The target was cytokinin riboside 5'-monophosphate phosphoribohydrolase.

Target sequence: MNTATICNEFTDSNELLSQLPPAVTIFGSARIAPSHPEYLRTERLARLLSDSGFSVFSGGGPGIMEAANKGAFAGKSPTVGMNIILPHEQKNNPYQDITLTFENFPSRKAMLVNHSFAFVVMIGGFGTLDELFETLTLIQTRKIQPCPVVLVGKAFWQGLLDWLREQLLTQNLIHADDFDLIYVLDDEDEIIKTIQQFKP

Starting nanobody, numbered sequentially like the target: EVQLQASGGGLVQAGGSLRLSCAASRSLDEFESMGWYRQAPGKQRELVASITKDGDIEYPDSVKGRFAISRDNAENTVYLQMNSLKPEDTAVYYCNTAKTFNLQFWGQGTQVTVSS

Every structure and outcome here was computed rather than measured, so statements about binding are predictions.

The first trial made Phe101→Tyr/Leu103→Thr/Phe105→Leu in the binder's CDR3, and the predicted effect on binding was unfavorable. In the starting design, our reference, Leu103 rested against the target's Leu16 and Leu100, and Phe105 against its Ile98, while Phe101 had no stable contact. The variant could not be placed reliably; shrinking two hydrophobic contacts together may have been the problem.

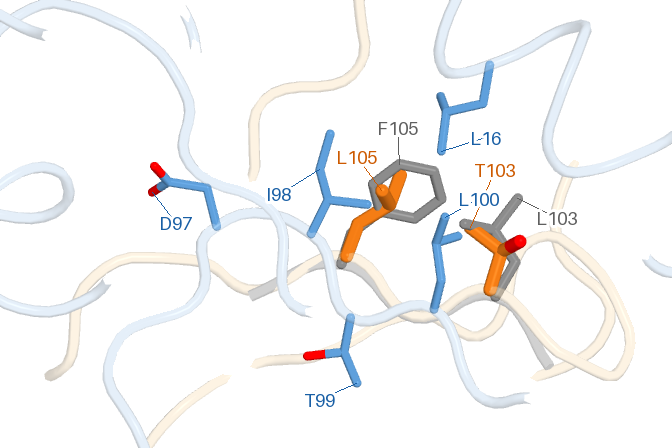
Leu103→Thr and Phe105→Leu near the target's Leu16, Ile98 and Leu100, with old side chains gray, new ones orange and target residues blue. Each close-up shows one of several predicted models, with close polar atoms joined by dashes; the description keeps to bonds found in a majority of the models.

The CDR3 variant Thr100→Asn/Phe101→Ile/Leu103→Val/Gln104→Tyr was expected to bind less strongly. It shortened the hydrophobic side chain at 103 and replaced Gln104, whose backbone hydrogen-bonded to that of the target's Thr99. No dependable pose emerged, and no single change could be blamed.

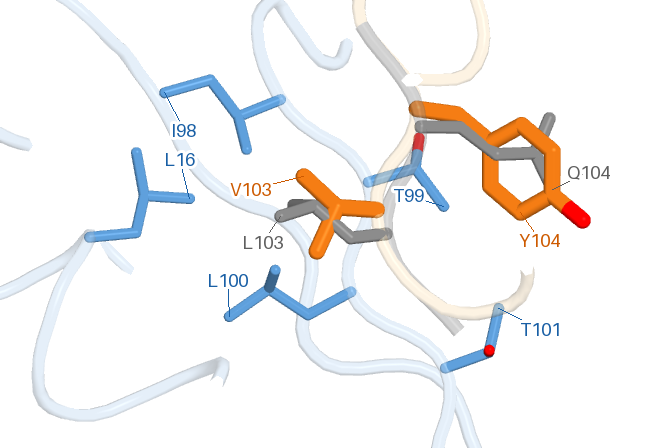
Leu103→Val and Gln104→Tyr beside the target's Leu16, Thr99 and Leu100.

Next came Asn102→Met, also in CDR3: neutral for predicted binding. Methionine kept asparagine's packing and backbone hydrogen bond with the target's Thr101 and also reached its Phe10 and Phe102. Extra contact brought no evident gain, so the reference stayed.

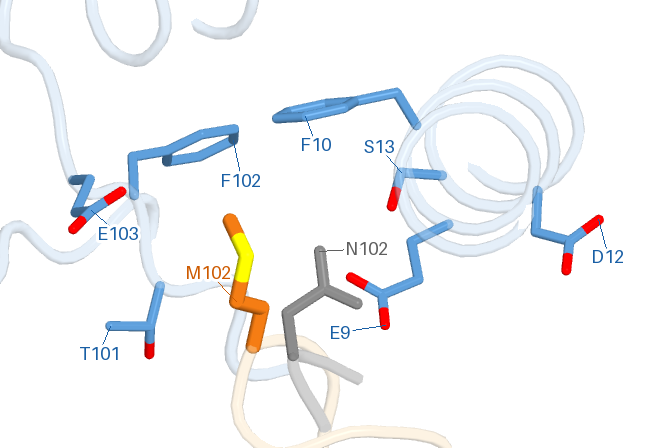
Asn102→Met near the target's Phe10, Thr101 and Phe102.

The modelled affinity of Asn102→Tyr/Gln104→Tyr/Phe105→Arg fell far below the reference's. There was no trustworthy pose to inspect. Two bulky rings had entered the segment that paired with the target's strand, and a charge had replaced the ring against its Ile98; either might have been costly.

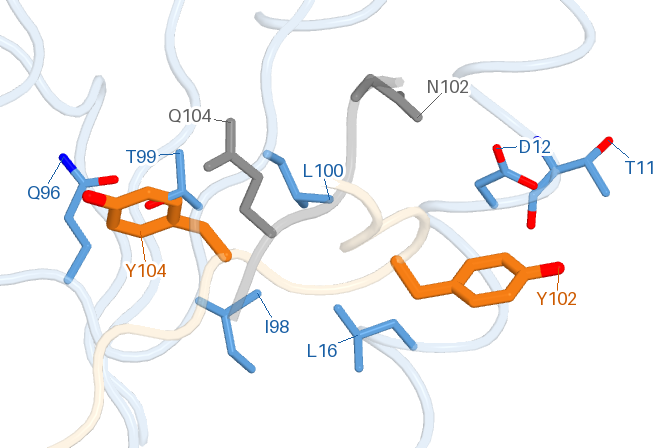
Asn102→Tyr and Gln104→Tyr, laid onto the earlier design's pose, near the target's Ile98, Thr99 and Leu100.

For Leu103→Ile, the computed effect was favorable. Leucine had touched the target's Leu16 and Leu100; isoleucine touched Leu100 and Asp12, and the binder's Asn102 gained contact with the target's Glu9. Equally hydrophobic but branched closer to the backbone, isoleucine may have fitted better between the target's helix and strand. This design became the reference.

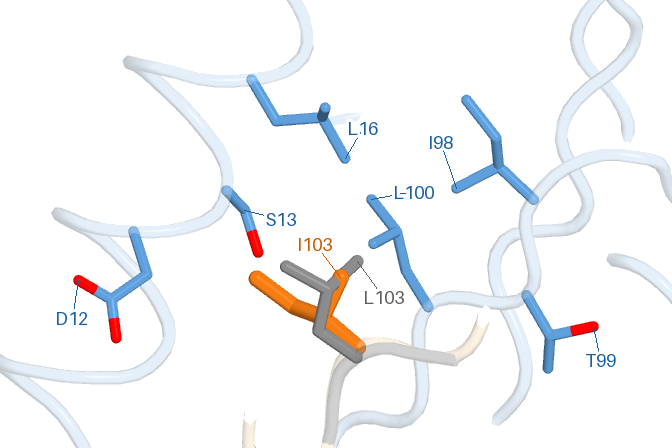
Leu103→Ile among the target's Asp12, Leu16 and Leu100.

The Met34→Ser/Lys99→Leu/Ile103→Leu/Gln104→Glu variant was predicted to bind much less strongly. The binder's Met34, in CDR1, and Lys99, in CDR3, had made no lasting contact. The other changes undid the isoleucine and added a negative charge opposite the target's strand, but without a credible pose their shares remained unknown.

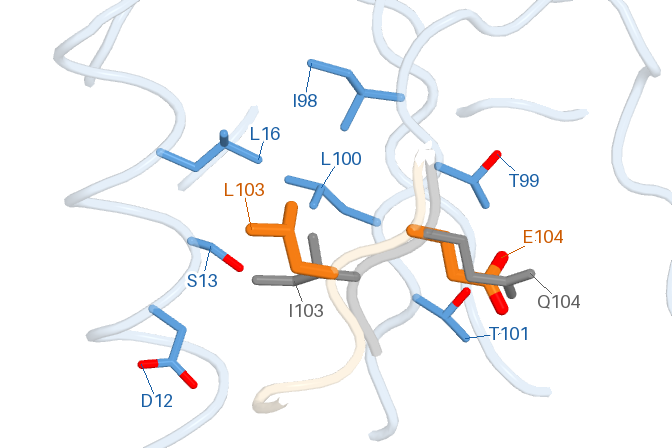
Ile103→Leu and Gln104→Glu, laid onto the earlier design's pose, near the target's Asp12, Thr99 and Leu100.

Then Asn102→Leu/Ile103→Val/Phe105→Leu: strongly unfavorable in the prediction. The reference's Ile103 lay against the target's Asp12 and Leu100, and its Phe105 against Leu16 and Ile98. The replacements were hydrophobic, yet no convincing complex formed in the model. Perhaps smaller side chains at 103 and 105 left that surface underfilled.

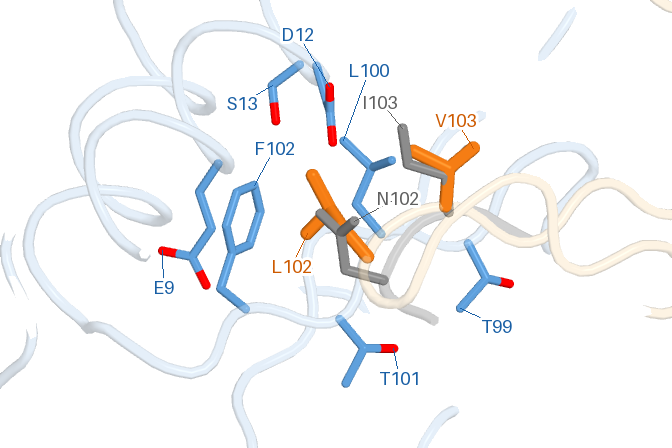
Asn102→Leu and Ile103→Val near the target's Glu9, Asp12, Leu100 and Thr101.

With Asn102→Val, the expected affinity trailed the reference's. Valine preserved the contact with the target's Glu9 and the backbone bond to Thr101, and added packing against its Leu100 and Phe102. These contacts did not explain the decline.

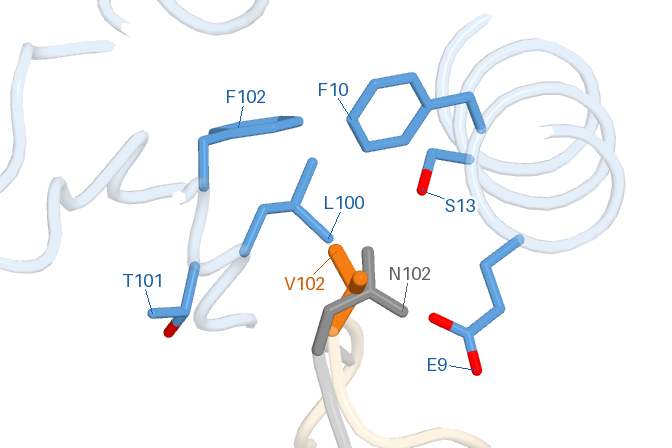
Asn102→Val near the target's Glu9, Leu100, Thr101 and Phe102.

The predicted effect of Phe105→Asn was severely unfavorable. Phenylalanine had covered the target's Leu16 and Ile98, whereas asparagine only grazed Asp97 and Ile98. Here one change stood alone, and it suggested that a small polar amide could not replace a broad nonpolar ring on this hydrophobic patch.

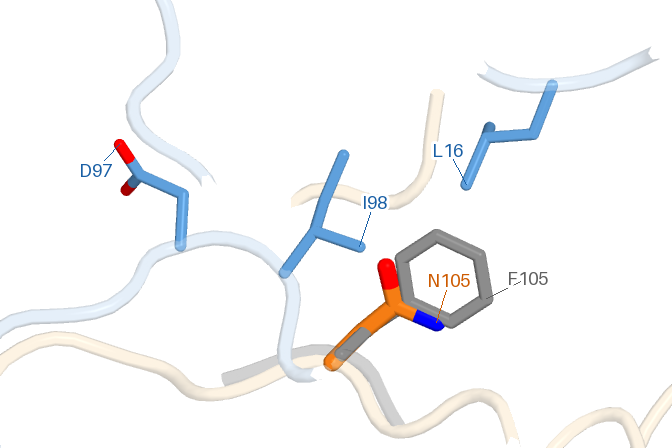
Phe105→Asn beside the target's Leu16, Asp97 and Ile98.

The Glu32→Ile/Phe101→Glu/Gln104→Lys variant was modelled as binding more strongly. Binder positions 32, in CDR1, and 101 had no steady contact before or after, and Lys104 simply kept the backbone bond to the target's Thr99. The contacts left the gain unexplained, and all three changes passed together into the new reference.

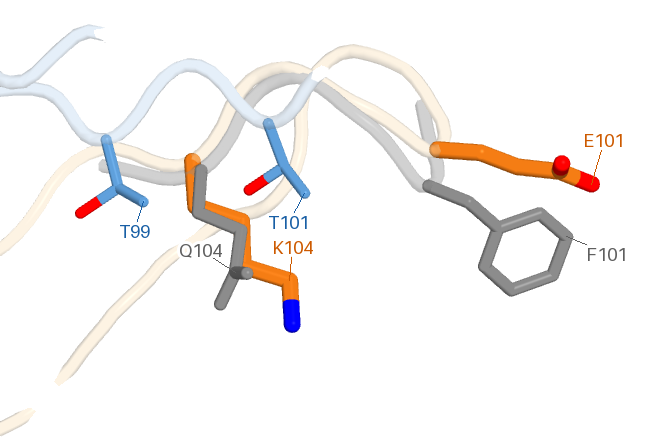
Gln104→Lys and Phe101→Glu with the target's Thr99 and Thr101.

Now Lys99→Leu on its own: no difference in computed binding. Neither side chain held on to the target, which was consistent with a position that tolerated losing its charge. The reference kept lysine.

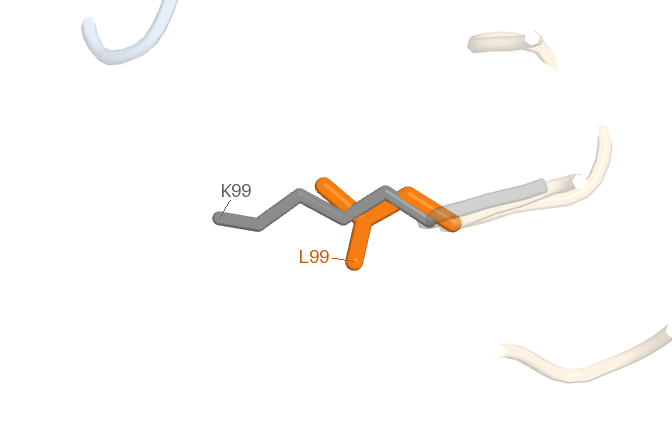
Lys99→Leu, with no target residue close enough to be drawn.

The affinity predicted for Ile103→Leu was below the reference's. Isoleucine by now touched the target's Asp12, Leu16 and Leu100, and leucine retained only the latter two. This mirrored the earlier swap in a different background, strengthening the inference that shape mattered here as well as hydrophobicity.

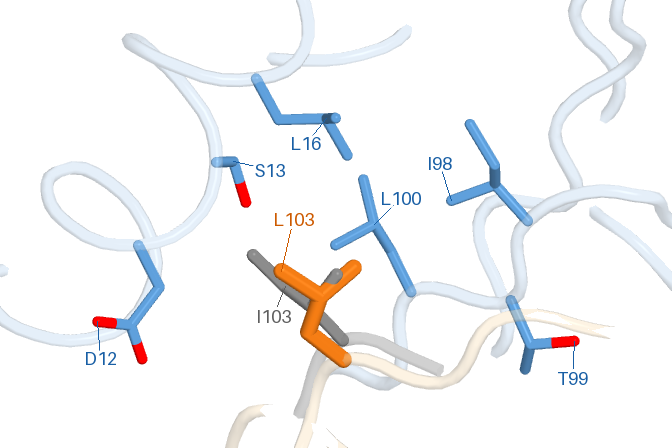
Ile103→Leu among the target's Asp12, Leu16 and Leu100.

Asn102→Leu had essentially no effect on predicted binding. The reference's asparagine offered just its backbone bond to the target's Thr101. Leucine kept that bond and packed against the target's Glu9, Leu100, Thr101 and Phe102, but again more contact was not enough to displace the reference.

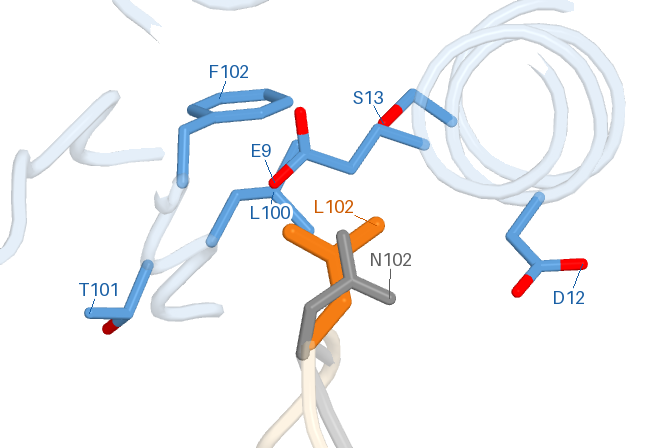
Asn102→Leu near the target's Glu9, Leu100, Thr101 and Phe102.

The Asn102→Arg variant was expected to bind about as strongly as the reference. Arginine retained the backbone bond, lay against the target's Thr101 and formed a salt bridge with its Glu103. Meanwhile, the binder's Ile103 lost contact with the target's Leu16. The two effects may have cancelled, or the ion pair may have been worth little in competition with water. Asparagine stayed.

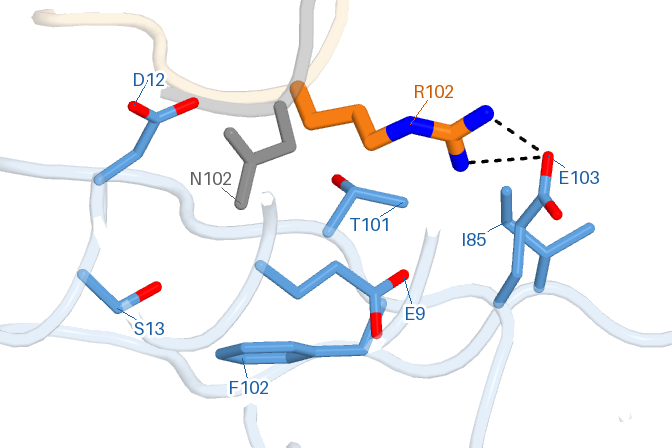
Asn102→Arg near the target's Thr101 and Glu103.

Next, Asn102→Tyr/Ile103→Phe/Lys104→Glu: a large loss in modelled binding. The old residues had supplied backbone bonds to the target's Thr101 and Thr99 and packing on its Asp12, Leu16 and Leu100. The variant had no reliable pose. Crowding by the rings and the charge reversal were both plausible causes.

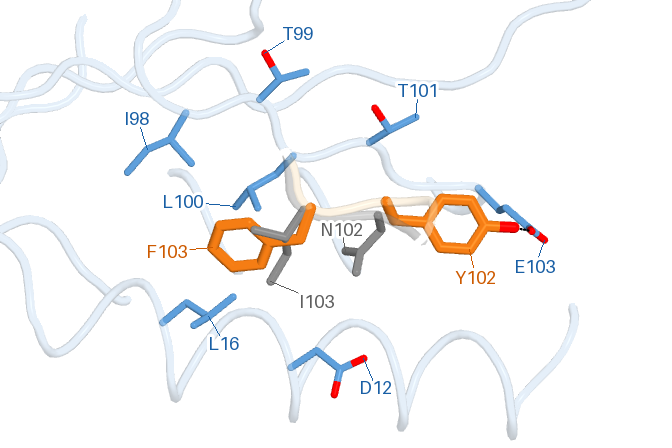
Ile103→Phe and Asn102→Tyr near the target's Asp12, Leu16, Leu100 and Thr101.

With Met34→Gln/Asp54→Glu/Asp56→Ser/Asn102→Met, the computed affinity exceeded the reference's. Binder position 34 and the CDR2 positions 54 and 56 made no stable contact in either design. Met102 kept the backbone bond and packed on the target's Glu9, Ser13, Thr101 and Phe102, while the binder's framework Trp106 gained packing on the target's Thr99. Methionine alone had been neutral in an earlier background, so the credit belonged to the set, which was carried forward.

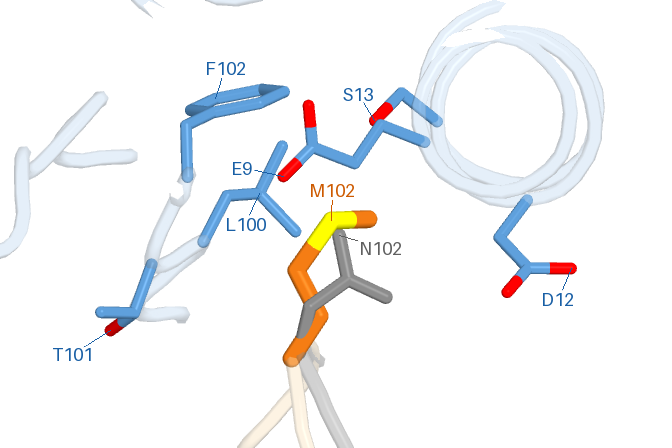
Asn102→Met near the target's Glu9, Ser13, Thr101 and Phe102.

The predicted effect of Thr100→Lys/Met102→Lys/Lys104→Ser/Phe105→Lys was sharply unfavorable. The binder's Thr100 had only brushed the target's Asp12, but Met102 and Phe105 had provided nonpolar packing. No secure pose remained. Losing the ring over the target's Leu16 and Ile98 was a likely contributor, given the asparagine result, though it was not isolated here.

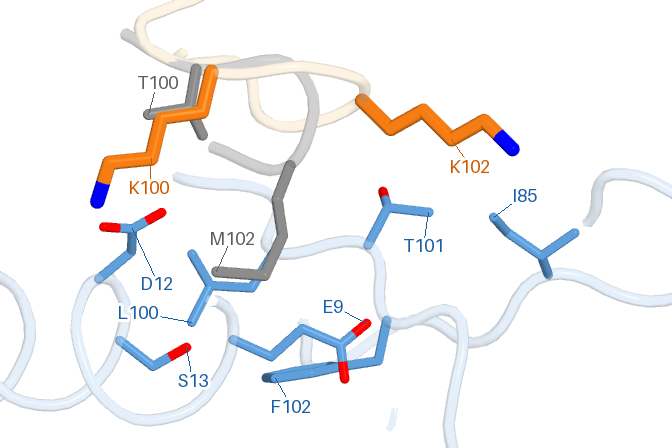
Thr100→Lys and Met102→Lys, laid onto the earlier design's pose, near the target's Glu9, Asp12 and Thr101.

The best design overall therefore carried Glu32→Ile/Met34→Gln/Asp54→Glu/Asp56→Ser/Phe101→Glu/Asn102→Met/Leu103→Ile/Gln104→Lys. It was predicted to bind far better than the start, with moderate confidence in the modelled interface.

Final sequence: EVQLQASGGGLVQAGGSLRLSCAASRSLDEFISQGWYRQAPGKQRELVASITKEGSIEYPDSVKGRFAISRDNAENTVYLQMNSLKPEDTAVYYCNTAKTEMIKFWGQGTQVTVSS

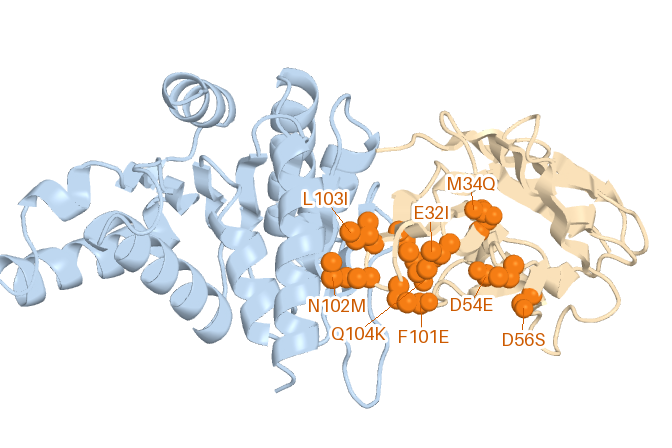
The whole final complex, with the target pale blue, the binder pale orange and side chains that differ from the start as orange spheres.

So what did this target want? The predictions favored a binder running alongside its strand, with backbone hydrogen bonds from binder positions 102, 104 and 106 to the target's Thr101, Thr99 and Asp97. In the framework, Trp106 also hydrogen-bonded to the target's Thr99, Gln39 and Arg45 met its Pro94, and Gln108 met its Phe73, although none was varied.

The clearest side-chain preferences were isoleucine at binder position 103, against the target's Asp12, Leu16 and Leu100, and phenylalanine at 105, over its Leu16 and Ile98. Position 102 accepted asparagine, methionine, leucine or arginine, and 104 worked with glutamine or lysine. The predictions argued against valine at 102, leucine at 103 and especially asparagine at 105. Tyrosine at 102 or 104 and glutamate at 104 appeared only in losing combinations, so they remained suspects, and every trial that changed 103 or 105 alongside other residues lost ground.